Researcher: The site on this DUF4143 domain-containing protein is an exposed strand with aromatic and charged side chains close together. A binder has to satisfy backbone hydrogen bonds while accommodating both kinds of chemistry.

The target is: MLRSGAAAGHIFETFVVSEVLKSYMNAGANLRDVWFYRDQRKREIDLVIQEGRILHPVEVKTGILIGADATRSFSLLEGFSGYEVGFGRVVCQAEEPYLISRDVQAVPVWAV

The starting minibinder is: MEKISKEEAKKYAKENGMLFTDDGIAWTNPKEEDGYTELKVFEDEDGDLMALYMDDDFNFYLKEIEPN

Modeller: All structures and binding effects here are computed, not measured. Binder residues 23, 25 and 27 make backbone hydrogen bonds with target Q40, R38 and F36, with binder loops touching the surrounding surface. Each candidate is compared with the template, the best design so far.

Researcher: Is the binder worse after A26I/W27M/P30F?

Modeller: Yes, predicted binding is far worse, with no reliable placement on the target. The changes remove W27's broad ring from target F36, Y37 and R38 and enlarge both small residues nearby, which may spoil the fit.

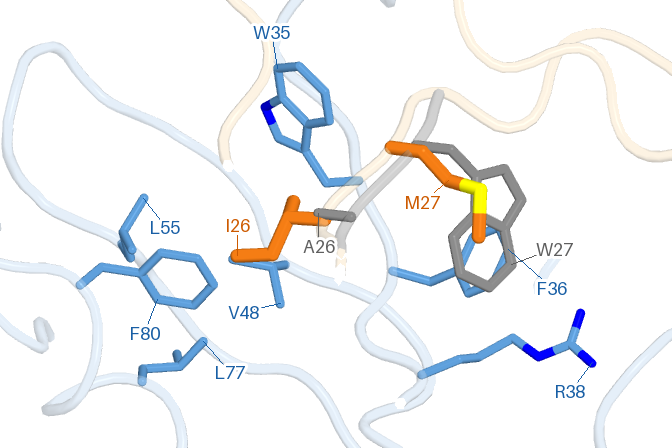
W27M and A26I near target W35, F36 and R38, with old side chains gray, new ones orange and target residues blue. In every panel, a dashed line is a polar contact in that particular model; a bond that most other predictions lack is treated as absent in the text.

Researcher: Would F20M/G24K/P30A leave binding unaffected?

Modeller: No, it is expected to drop sharply. M20 stays marginal, while K24 reaches target Y37, D39 and F80 and hydrogen-bonds to the L76 and E78 backbone. But binder T21 loses target Y37 and G79, and A30 misses target L21. The lysine may displace better contacts than it makes.

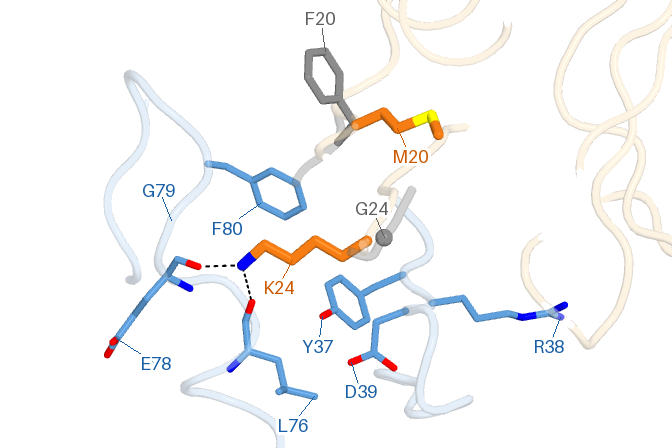
G24K and F20M near target Y37, D39, E78 and F80.

Researcher: Does A26I/T28M/P30F leave binding intact?

Modeller: No, the prediction is severely impaired, without a credible complex. A26 and T28 lay against target W35, and P30 against target L21 and F36. Crowding is plausible, since all three grow, and keeping W27 is not enough.

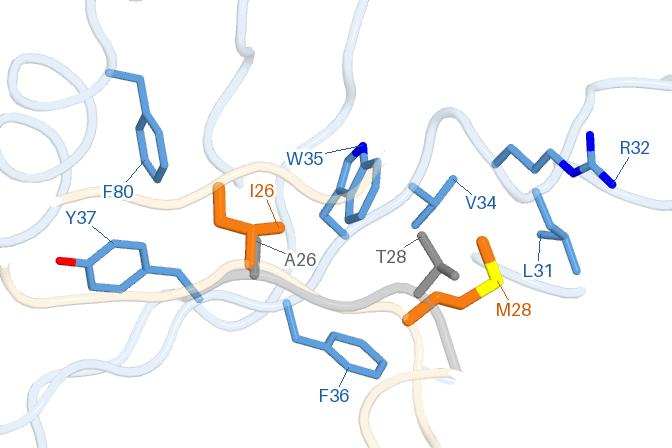
T28M and A26I near target R32, W35 and F36.

Researcher: Does L19E/F58L make a worse binder?

Modeller: Yes, it is predicted to bind worse. L19 nestled among target W35, F80 and Y83, whereas E19 only grazes W35. A carboxylate probably suits that aromatic patch poorly. L58 keeps target D39 and Q40 and adds R38.

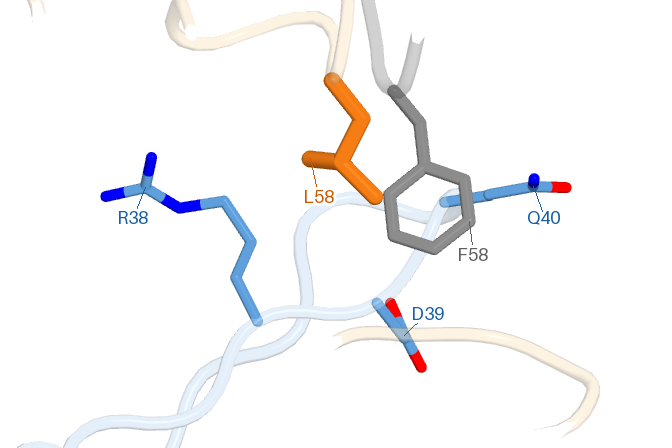
F58L near target R38, D39 and Q40.

Researcher: Is it true that D23N/I25F would make no difference?

Modeller: No, predicted binding rises, and this becomes the template. Both positions keep their backbone bonds to target Q40 and R38, although N23 loses aspartate's additional bond to Q40. Binder A26 gains target Y37, and binder T37 hydrogen-bonds to target R38. Removing a negative charge near target D39 may help, but neither change is isolated.

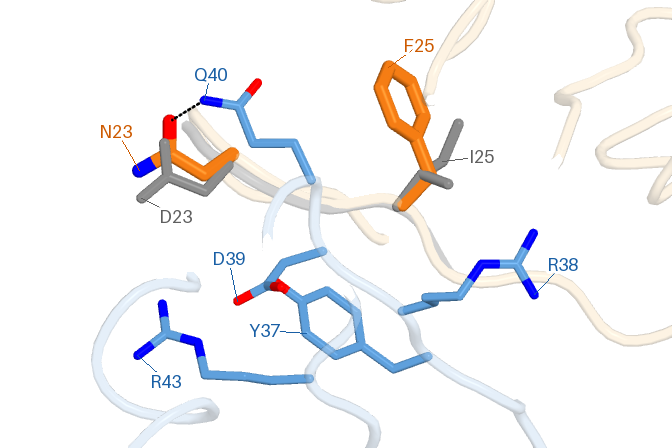
D23N and I25F near target R38, D39 and Q40.

Researcher: Does binding survive G17F/F25V/A26K?

Modeller: No, the modelled loss is large, and the binder finds no dependable position. G17 only skimmed target W35, and F25 paired with target R38. Lysine may be too long and charged for A26's place against target W35 and Y37.

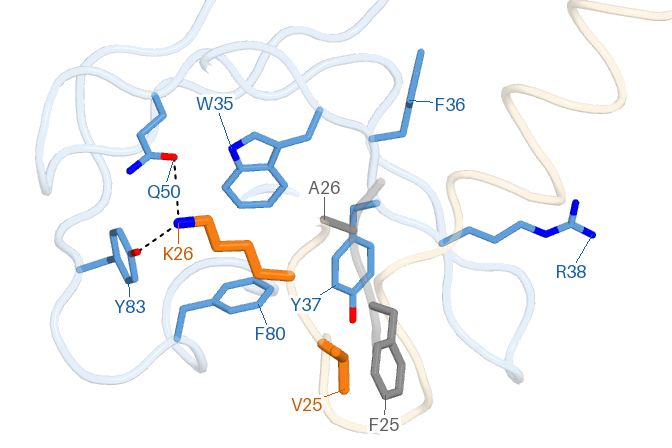
A26K and F25V near target W35, Y37 and R38.

Researcher: Is W27Y/T28S worse than the template?

Modeller: Yes, far worse in the prediction. Y27 keeps the backbone bond to target F36 but loses target R38, which now has binder K31's like charge nearby. S28, lacking threonine's methyl, loses close contact with target R32 and W35. Both replacements seem to cover too little surface.

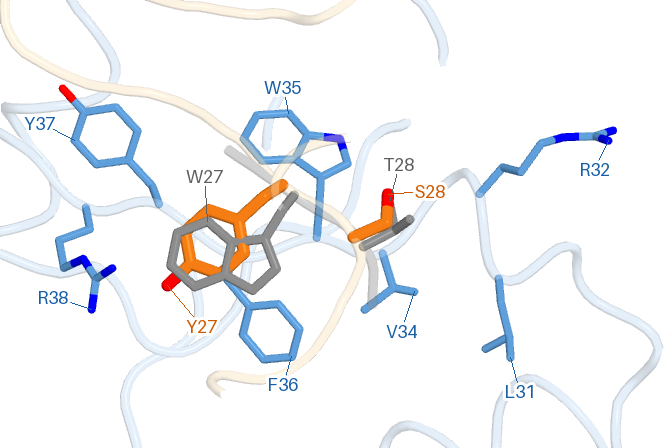
W27Y and T28S near target R32, W35, F36 and R38.

Researcher: Would binding be unchanged by F25L/P30V/K40Q?

Modeller: No, computed binding falls steeply. L25 keeps its backbone bond, and binder position 40 has no lasting target contact either way. V30 loses target L21, and binder T21 loses target Y37, despite a new salt bridge from binder D57 to target K42. Proline's rigid ring may help seat its loop.

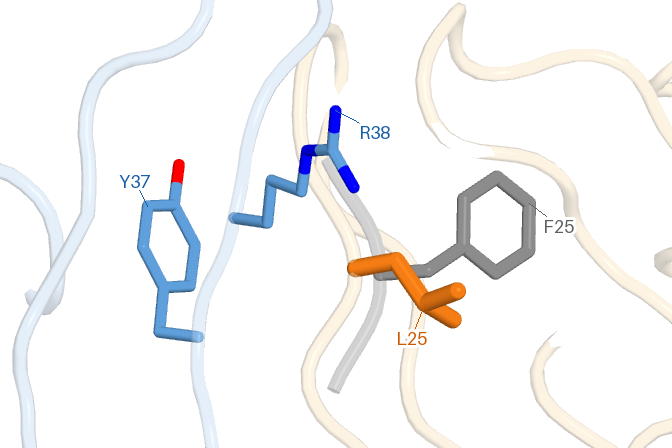
F25L near target Y37 and R38.

Researcher: Does L19M/W27I/T28F preserve binding?

Modeller: No, it is predicted to suffer greatly. M19 keeps the aromatic patch and adds target L55, while F28 retains target R32 and W35. I27 keeps its backbone bond but no longer lies against target F36 and Y37, suggesting that isoleucine cannot replace the broad indole.

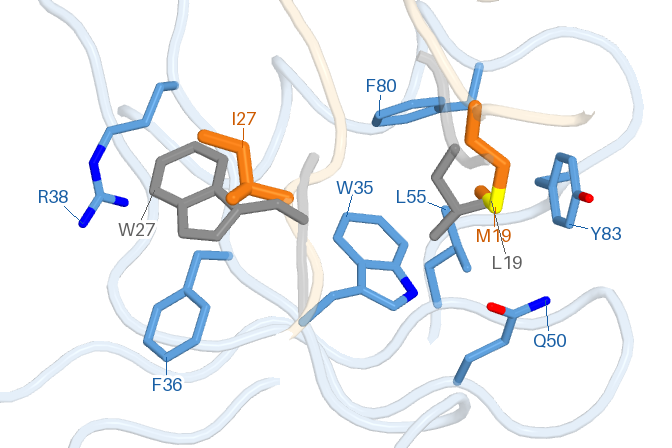
L19M and W27I near target W35, F36, L55 and F80.

Researcher: Is the binder worse with G24A/W27Y/T28S?

Modeller: Yes, it is expected to be far worse. W27Y/T28S alone still gave a defined complex, but adding G24A leaves the placement uncertain. Glycine, lightly touching target Y37, R38 and D39, may allow a close approach or backbone shape that alanine hinders.

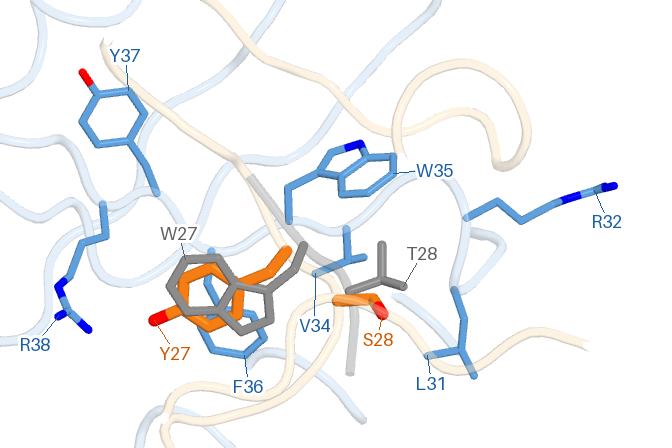
W27Y and T28S near target R32, W35, F36 and R38.

Researcher: Would K6Y/F25M/D57I leave binding as it is?

Modeller: No, modelled binding improves, making this the template. Y6 gives up a hydrogen bond to target Q40, and M25 keeps the backbone bond to target R38. I57 rests against target K42, which D57 only brushed, perhaps using the lysine's hydrocarbon stem. Binder M18 also gains target W35. The changes' separate contributions are unknown.

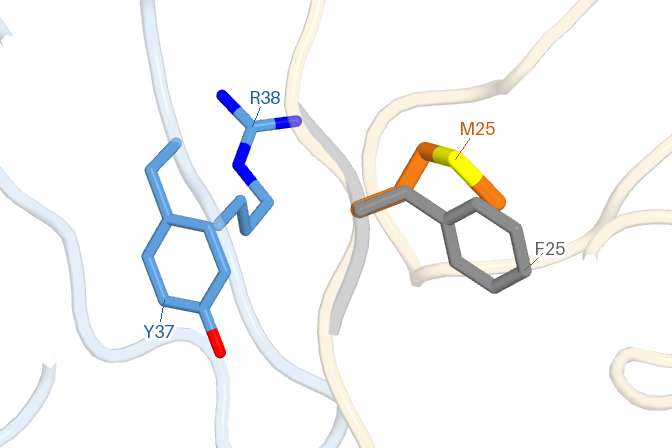
F25M near target Y37 and R38.

Researcher: Does F20H/M25A leave binding intact?

Modeller: No, the predicted damage is severe, and no convincing complex emerges. F20 hardly met target F80, and alanine could still make M25's backbone bond, so the contacts don't explain this. These side chains might support the binder's own fold.

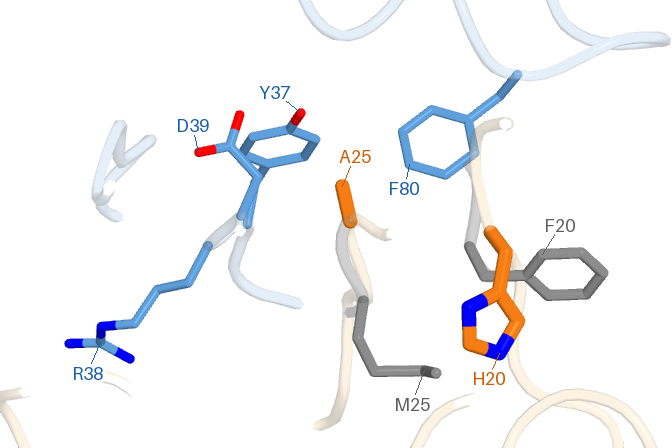
M25A and F20H near target Y37, R38 and F80.

Researcher: Does L19K/M25D bind worse than the template?

Modeller: Yes, far worse as computed, with no trustworthy arrangement. Lysine brings charge to L19's place among target W35, L55, F80 and Y83. Aspartate generally favors strands poorly, so it may also disturb pairing with target R38.

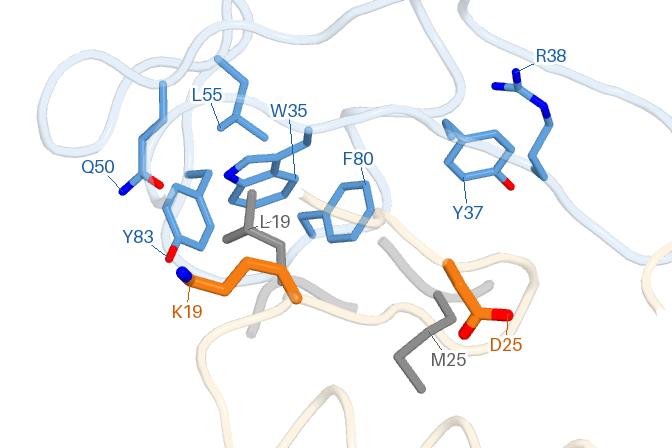
L19K and M25D near target W35, R38, F80 and Y83.

Researcher: Is binding indifferent to L19A/F58L?

Modeller: No, a large drop is predicted. L58 keeps F58's contacts, but A19 falls short of target L55 and Y83, and binder M18 and T28 lose target W35. The patch appears to need size as well as hydrophobicity.

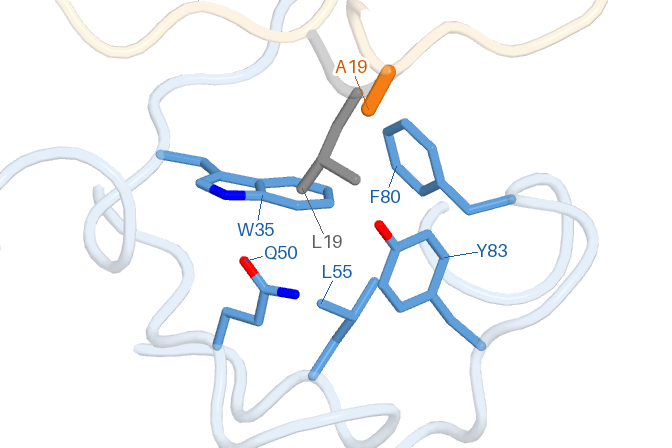
L19A near target W35, L55, F80 and Y83.

Researcher: Does binding hold up after W27M/N29M/F58R?

Modeller: No, it is expected to be heavily impaired, and the placement is unresolved. N29 only grazed target F36, but W27 and F58 both lay against target R38. Losing both rings and putting another positive charge there could explain it.

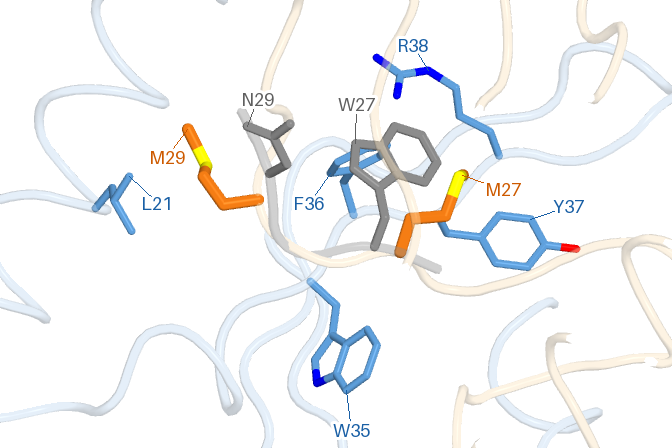
W27M and N29M near target F36, Y37 and R38.

Researcher: Is the binder worse after N29D/D56S/F58Y?

Modeller: Yes, predicted binding is much worse. D29 stays marginal at target F36, S56 gains a backbone hydrogen bond to target R38, and Y58 keeps target D39 and Q40 but loses R38. These modest shifts don't explain so large a loss.

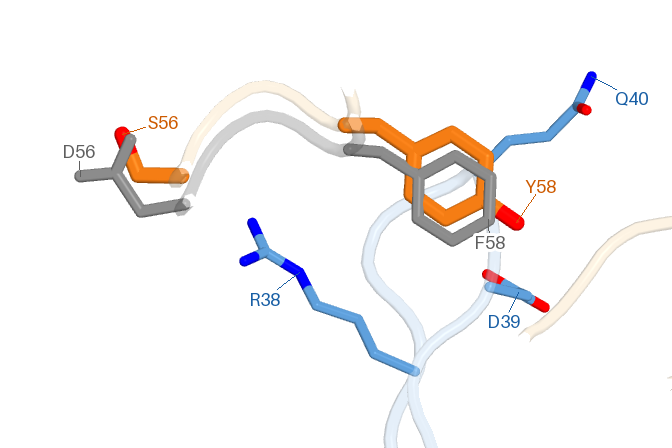
F58Y and D56S near target R38, D39 and Q40.

Researcher: Which design is best overall?

Modeller: The template carrying K6Y/D23N/I25M/D57I, which has a confidently modelled interface and is predicted to bind better than the start.

Its sequence is: MEKISYEEAKKYAKENGMLFTDNGMAWTNPKEEDGYTELKVFEDEDGDLMALYMDDIFNFYLKEIEPN

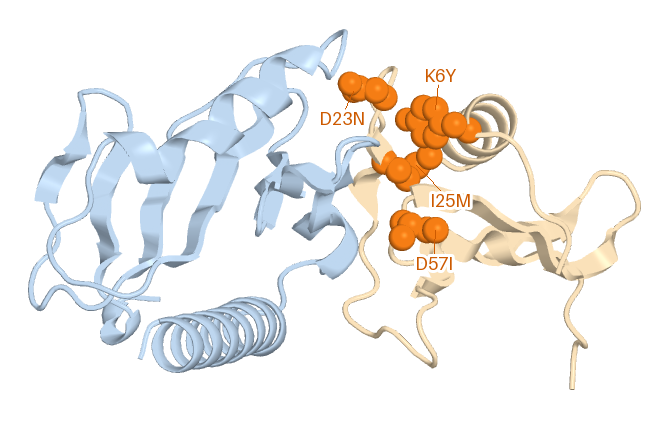
The final complex, with target pale blue, binder pale orange and side chains differing from the start as orange spheres.

Researcher: What does this target want from a binder?

Modeller: The predictions favor backbone pairing from binder positions 23, 25 and 27 to target Q40, R38 and F36, with neutral asparagine at 23, a sizeable hydrophobic residue at 25 and tryptophan at 27. Binder L19 fills the target's aromatic patch, T21 hydrogen-bonds to target Y37, and compact A26, T28 and P30 fit around target W35 and F36. Binder I57 and F58 offer nonpolar surface to target K42 and R38 through Q40.

The predictions disfavor charge or a small side chain at binder position 19, bulk at 24 or 26, and replacing W27 or P30. Since the changes came in groups, these single-position preferences remain inferences.